Scientist: The target is a stress-response A/B barrel domain-containing protein from Mycobacteriaceae, and the binder is a nanobody, numbered sequentially along its chain rather than by an antibody scheme.

Target sequence: MPFTHIVMFKWKDESFAGQPVADALQAVVATVDGVQSYVCGPDINFSPGSVDFAVVGTFDDRDSFVAYRDHPEHQRIINEMIVPNLDTRTVAQLES

Starting nanobody: EVQLVESGGGLVQAGGSLRLSCVASGIIDPDQWNAWYRQPPGNERDWVATITPSVPVEADSVKGRFTVSRDNAKNTLYLQMNSLEPEDTATYYCWDLDNVIWGQGTLVTVSS

In silico complex, binder last:
């Protein structure tokens, strides 16, 4: 059953550049099996009150998502790039 | 509400060892409560090490010297620090990604 993971961030400092985070995430995704689609990046501020960064990824199943989640390079991105700059994190996960 | 409390910090000479503890209260997902950070005096918080179900991940500066472990029965996360160096002097924090919270920190001072 396809598994869709959605996460949104707000940064502590609105001027923090999220594009390097997006580039690093895309590089990891390119090496991981079981990714059906993956879109991430800085929010474009089209609507007022939007977040700073979003990820929408769809995986073949829960196991494919867990392999991505626990991938060492994904964990380095979380720990070194995201967490030091993170104010809020909101998650939704769906199966279809 | 989830709270994290670090302990075990102190003064130690270079080459020495310490083990830090982080006790969580409240409902926690152990897969997302799994990381240690440190803040050297006058600097930003830096990642130290993380434990995952698959493989521990460590910052390059601490590879081979620090080990994260967890006792889920005691709701406690540990950091074993060996071969300590003066540059390891910092306040050490544990971190919970799901709740986006830090502990209050425990100070480690490594003297030369």

Where does it sit?

Colleague: On a largely helical surface running from target Arg69 and Asp70 through Gln75 and Asn79 to Val83, with Leu86 in a loop and Arg89 on a strand. The nanobody's Tyr37 and Thr50 hydrogen-bond to Asn79, Trp95 covers Val83 and Leu86, and Asp31 and Asp98 form salt bridges with Arg69 and Arg89 respectively. All structures and binding effects here are computed, not measured, and may be mistaken.

Scientist: What does glutamine 32 to histidine do in the nanobody's CDR1?

Colleague: Predicted binding is essentially unchanged. Gln32 only grazes target Arg69 and histidine makes no lasting contact, so little is at stake. The starting design remains the current lead.

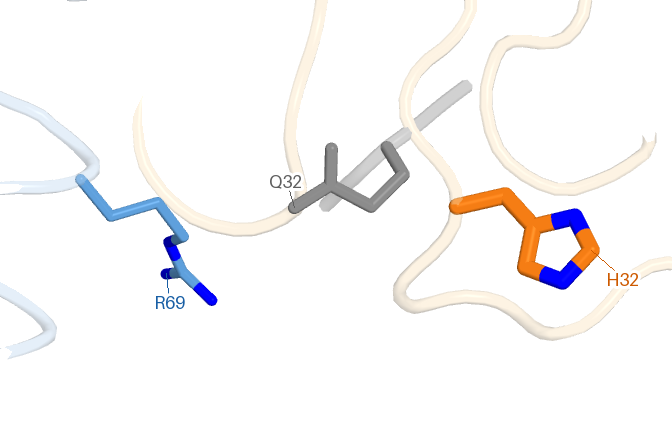
Glutamine 32 to histidine near Arg69, with the old side chain gray, the new one orange and the target's residues blue. Only one of the repeated predictions is pictured each time, with dashes for its possible hydrogen bonds; the text counts only contacts that most of the models share.

Scientist: What about tryptophan 33 to glutamine in CDR1, with aspartate 98 to glutamate in CDR3?

Colleague: That mutant is a better predicted binder and becomes the current lead. Trp33 has no regular partner, whereas glutamine's amide hydrogen-bonds to target Gln75. Binder Pro53 also settles against Arg69, and Val57 against Gln75. Glu98 gives up the salt bridge to Arg89, so the gains around the helix plausibly outweigh that loss, though neither swap is isolated.

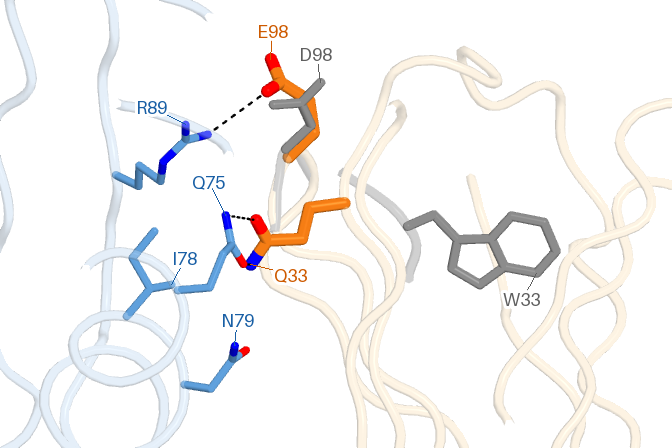
Tryptophan 33 to glutamine and aspartate 98 to glutamate, with target Gln75, Ile78, Asn79 and Arg89.

Scientist: Suppose we combine glutamine 33 to threonine, valine 55 to tyrosine, glutamate 98 to aspartate and valine 100 to isoleucine.

Colleague: The modelled interaction gets weaker. Asp98 restores the salt bridge, and Tyr55 in CDR2 hydrogen-bonds to the backbone of target Asp70. But the shorter Thr33 loses the bond to Gln75, and in CDR3 Ile100 only skims Leu86, which Trp95 also leaves. Those losses may cost more than the new polar contacts return.

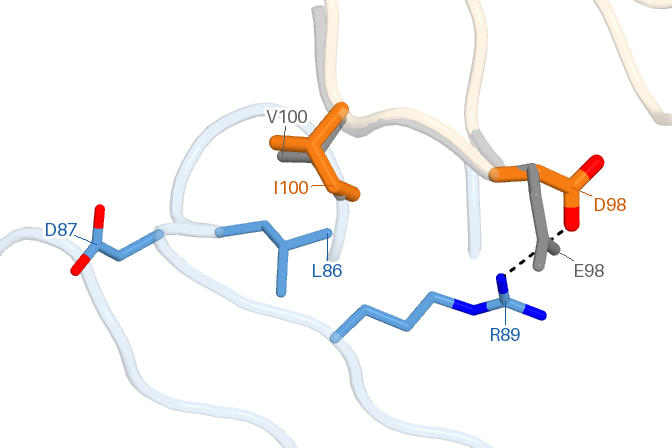
Valine 100 to isoleucine and glutamate 98 to aspartate, with target Leu86, Asp87 and Arg89.

Scientist: And threonine 50 to asparagine in CDR2, with valine 100 to alanine?

Colleague: The pair is expected to reduce affinity. Asn50 bonds to target Gln75 as well as Asn79, but lacks threonine's close fit against Asn79. Alanine is too short to reach Leu86, and binder Pro53 comes off Arg69. An added hydrogen bond apparently cannot replace that packing.

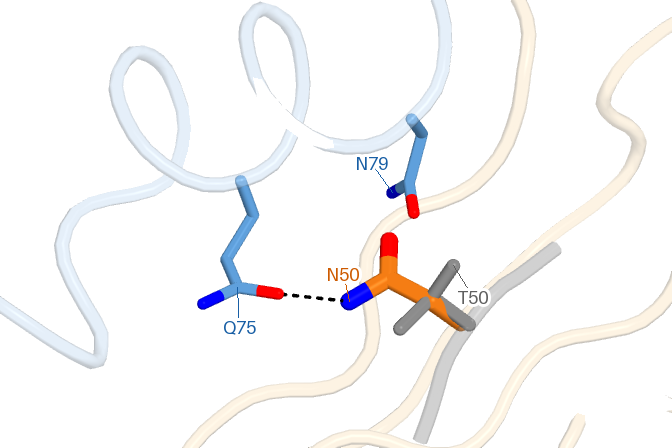
Threonine 50 to asparagine, with target Gln75 and Asn79.

Scientist: How about threonine 52 to leucine in CDR2 and leucine 97 to isoleucine in CDR3?

Colleague: This mutant is predicted to bind more weakly. Leu52 adds contact with target Asp70 while keeping Gln75, and Ile97 rests against Arg89 as leucine does. The contacts don't explain the decline, although a greasy side chain beside a carboxylate could be unfavorable.

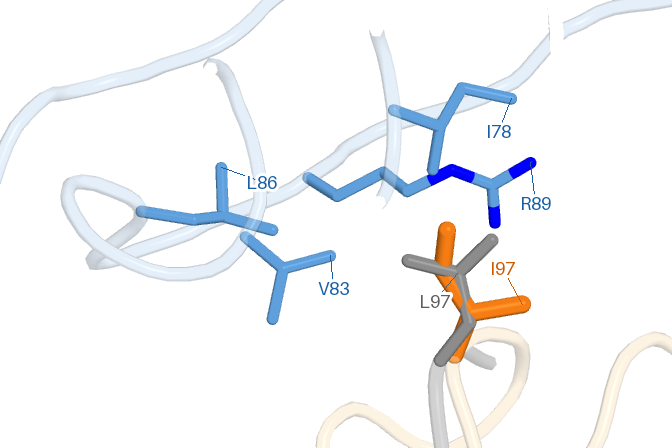
Leucine 97 to isoleucine, with target Ile78, Val83, Leu86 and Arg89.

Scientist: What happens with leucine 97 to tyrosine alone?

Colleague: It gives a poorer predicted binder. The ring keeps the contact with target Arg89 and extends to Ile78, Val83 and Leu86. That looks attractive on paper, so the reason is unclear; the extra bulk may be awkward to accommodate. The current lead still carries just Gln33 and Glu98 as changes.

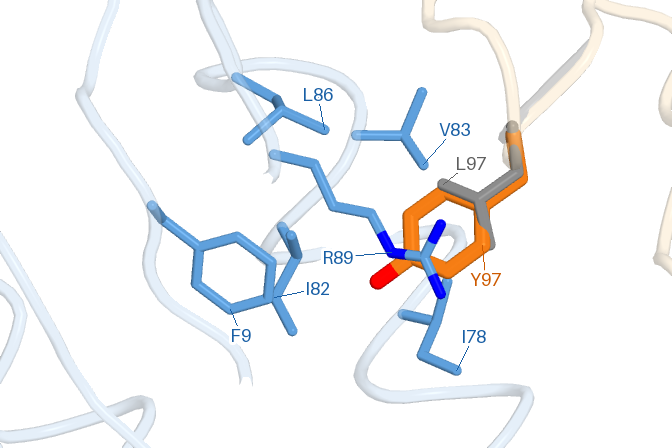
Leucine 97 to tyrosine, with target Phe9, Ile78, Ile82, Val83, Leu86 and Arg89.

Scientist: And isoleucine 28 to serine, in CDR1?

Colleague: The modelled interaction gets much stronger, and this becomes the current lead. Neither side chain engages the target. The contacts change in CDR2, where Thr52 now nestles against target Asp70 and hydrogen-bonds to it, while Ser54 moves its bond from Asp70 to Arg69. I infer that the small polar serine lets the loops settle differently.

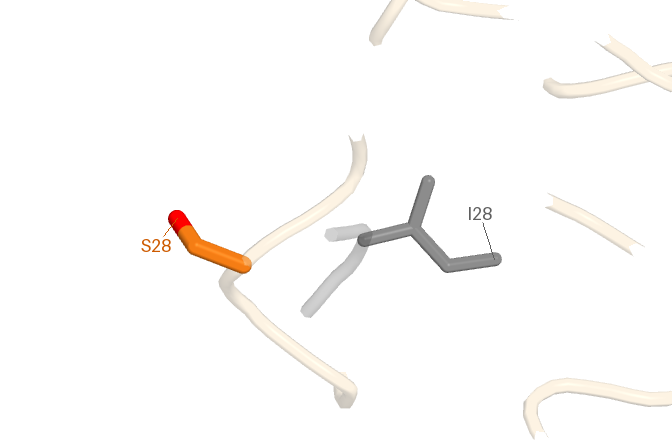
Isoleucine 28 to serine, with the old binder laid onto the new pose and no target residue close enough to draw.

Scientist: Take alanine 35 to leucine, threonine 50 to serine, threonine 52 to glutamate and tryptophan 95 to asparagine together.

Colleague: They are expected to reduce affinity sharply. No reliable bound arrangement emerges, so I can only reason from the old contacts. Both threonines hydrogen-bond to the target, and Glu52 would bring a negative charge beside Asp70. Asn95 would remove CDR3's broad cover over Val83 and Leu86, and Leu35 in CDR1 might crowd Asn79. Any of these could contribute.

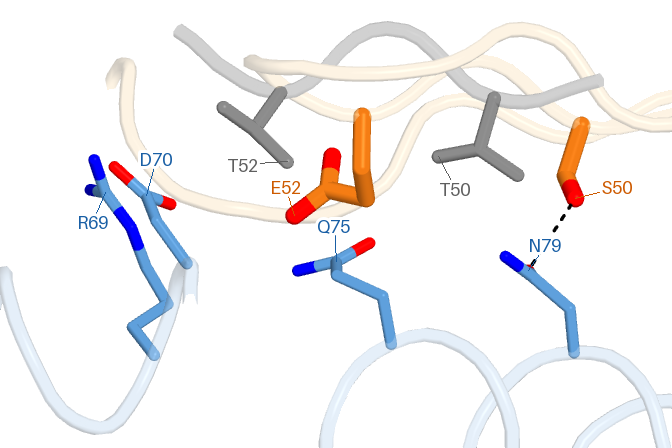
Threonine 52 to glutamate and threonine 50 to serine, with target Arg69, Asp70, Gln75 and Asn79.

Scientist: What of glutamate 98 to serine with valine 100 to alanine?

Colleague: Binding is predicted to be weaker. Position 98 only brushes target Arg89 either way, though serine removes a complementary charge. Ala100 loses Leu86 and merely grazes Asp87. Lost hydrophobic contact is a plausible cause, despite a new bond from binder Ser54 to Asp70.

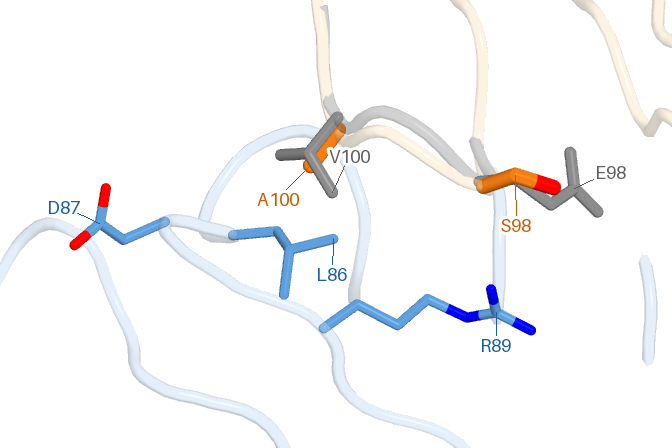
Valine 100 to alanine and glutamate 98 to serine, with target Leu86, Asp87 and Arg89.

Scientist: And proline 53 to alanine in CDR2, with glutamate 98 to aspartate?

Colleague: The result is a poorer predicted binder. Salt bridges return from binder Asp98 to Arg89 and from Asp31 to Arg69. However, alanine hardly reaches Arg69, Ser54 loses its bond to that arginine, and Trp95 slips off Leu86. Exposed salt bridges compete with water and may be worth less than a well-seated loop.

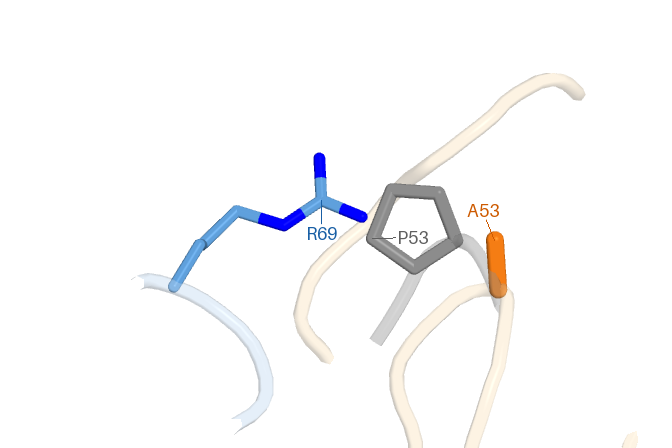
Proline 53 to alanine, with target Arg69.

Scientist: How does leucine 97 to tyrosine fare now that Ser28 is present?

Colleague: The modelled interaction gets much weaker. Tyrosine again spreads across target Ile78, Val83, Leu86 and Arg89. Over in CDR2, Ser54 trades Arg69 for Asp70, and Val55 leaves Asp70. The ring may shift the nanobody enough to undo part of the arrangement that comes with Ser28.

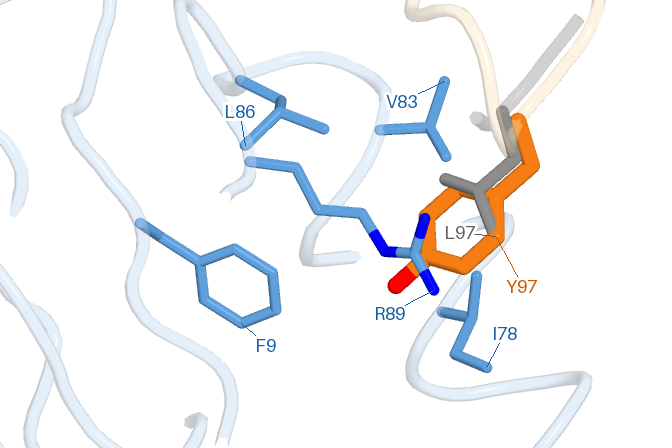
Leucine 97 to tyrosine, with target Phe9, Ile78, Val83, Leu86 and Arg89.

Scientist: What about alanine 35 to phenylalanine with proline 53 to isoleucine?

Colleague: That mutant is a far poorer predicted binder, and its placement on the target is uncertain. Ala35 sits just at the edge of target Asn79, where a ring may not fit, and Ile53 replaces the rigid proline that leans on Arg69. Their effects can't be separated.

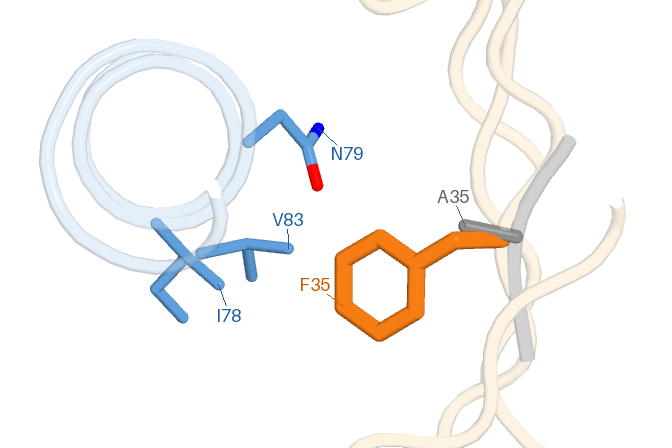
Alanine 35 to phenylalanine, with target Ile78, Asn79 and Val83.

Scientist: And proline 53 to alanine with leucine 97 to phenylalanine?

Colleague: Expected affinity falls steeply. Phe97 reaches beyond target Arg89 to Phe9, Ile78, Val83 and Leu86, but CDR2 loosens. Ala53 scarcely meets Arg69, Ser54 loses its bond there, and Thr52 no longer lies snugly against Asp70 and Gln75.

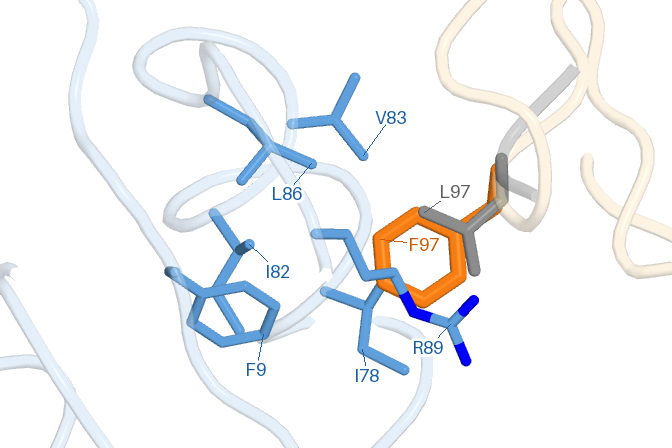
Leucine 97 to phenylalanine, with target Phe9, Ile78, Ile82, Val83, Leu86 and Arg89.

Scientist: What does leucine 97 to phenylalanine do by itself?

Colleague: It is also predicted to bind far more weakly, even with Pro53 intact. The ring touches the same target residues as tyrosine. Binder Thr52 loses its bond to Asp70, Val55 moves off Asp70, and Ser54 switches to it from Arg69. Since phenylalanine has no hydroxyl, ring bulk is the likelier problem with both aromatics.

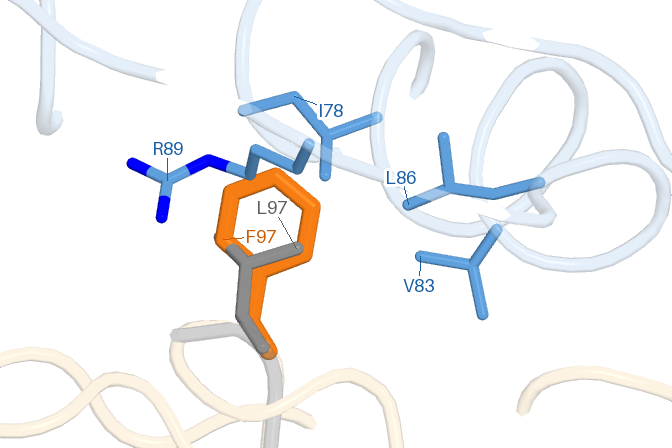
Leucine 97 to phenylalanine, with target Ile78, Val83, Leu86 and Arg89.

Scientist: Consider aspartate 29 to isoleucine, aspartate 31 to glycine and glutamine 32 to histidine in CDR1, plus glutamate 58 to tyrosine in CDR2.

Colleague: Together they are expected to enhance affinity, and this mutant becomes the current lead. None of these positions holds a contact before or after; Asp31 has already lost its initial salt bridge. The contacts therefore offer no explanation. Less negative charge or an altered loop shape could help, but no single swap can take the credit.

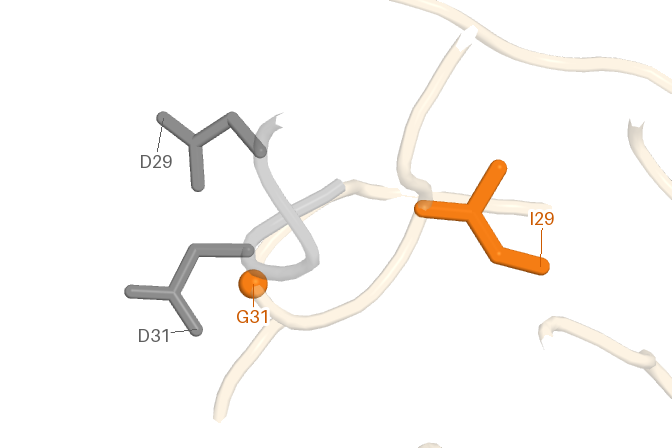
Aspartate 29 to isoleucine and aspartate 31 to glycine, with the old binder laid onto the new pose and no target residue close enough to draw.

Scientist: What about threonine 52 to tyrosine, tryptophan 95 to isoleucine, glutamate 98 to isoleucine and valine 100 to phenylalanine?

Colleague: Predicted binding is far weaker, with no dependable model of the complex. A large ring replaces the compact threonine bonded to target Asp70, and Ile98 removes the charge near Arg89. Shrinking Trp95 while enlarging Val100 probably spoils the fit over Val83 and Leu86, even though both stay hydrophobic.

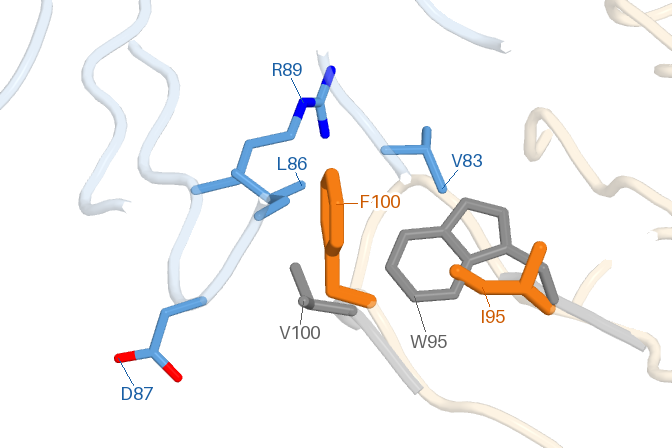
Valine 100 to phenylalanine and tryptophan 95 to isoleucine, laid onto the earlier design's pose, with target Val83, Leu86, Asp87 and Arg89.

Scientist: And proline 53 to isoleucine with valine 100 to isoleucine?

Colleague: The modelled interaction weakens greatly. Ile100 keeps valine's contact with target Leu86, but Ile53 abandons Arg69. Binder Thr52 also loses Gln75, and Trp95 loses Leu86. Proline's constraint on the backbone may be what keeps CDR2 seated, though the other swap could contribute.

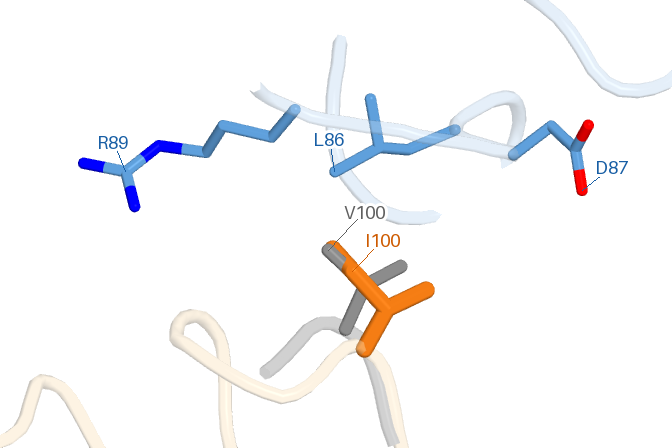
Valine 100 to isoleucine, with target Leu86, Asp87 and Arg89.

Scientist: How about threonine 52 to arginine, serine 54 to aspartate, leucine 97 to glutamine and glutamate 98 to serine?

Colleague: This is a much poorer predicted binder, for which no trustworthy binding geometry is found. Arg52 and Asp54 might seem to complement target Asp70 and Arg69, but each would also lie near a like charge, and both replace small hydrogen-bonding residues. Gln97 and Ser98 also change the surface facing Arg89, so the cause remains open.

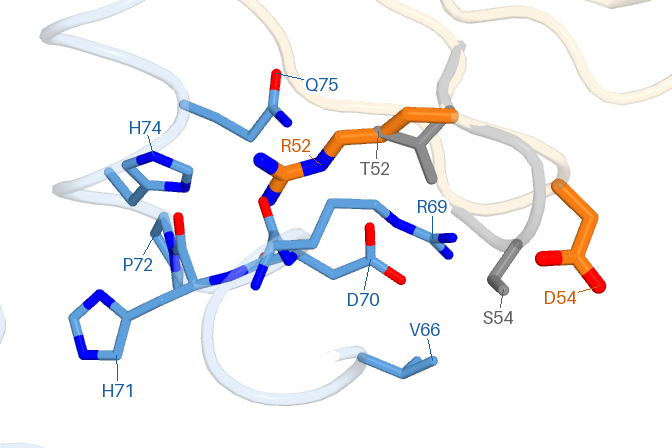
Threonine 52 to arginine and serine 54 to aspartate, laid onto the earlier design's pose, with target residues including Arg69, Asp70 and Gln75.

Scientist: Which design comes out best overall?

Colleague: The one carrying Ser28, Ile29, Gly31, His32, Gln33, Tyr58 and Glu98. It is predicted to bind far more tightly than the start, with a confidently modelled interface.

Its sequence is: EVQLVESGGGLVQAGGSLRLSCVASGISIPGHQNAWYRQPPGNERDWVATITPSVPVYADSVKGRFTVSRDNAKNTLYLQMNSLEPEDTATYYCWDLENVIWGQGTLVTVSS

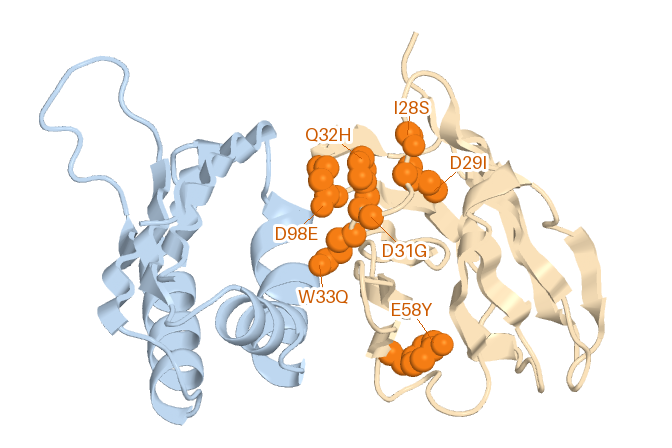
The whole final complex, with the target pale blue, the binder pale orange and the side chains that differ from the start as orange spheres.

Scientist: So what does this target want from a binder?

Colleague: Along the helix, the predictions favor compact, uncharged polar side chains: binder Gln33 bonding to Gln75, Thr50 to Asn79, Thr52 to Asp70 and Ser54 to Arg69, supported by Pro53, Val55 and Val57. Framework Tyr37 and Trp47 add to the hold around Asn79. Target Val83 and Leu86 suit hydrophobic cover from Trp95, Val100 and Trp102, while Leu97 rests against Arg89. Away from the interface, serine is favored over isoleucine at binder position 28.

The predictions argue against an aromatic ring at binder position 97, and against chasing salt bridges at the expense of fit. Enlarging Ala35 or replacing Thr52, Pro53, Trp95 or Val100 also looks risky, though that evidence comes only from combined swaps. Above all, they favor keeping CDR2 seated on Arg69 and Asp70 while CDR3 covers the hydrophobic patch.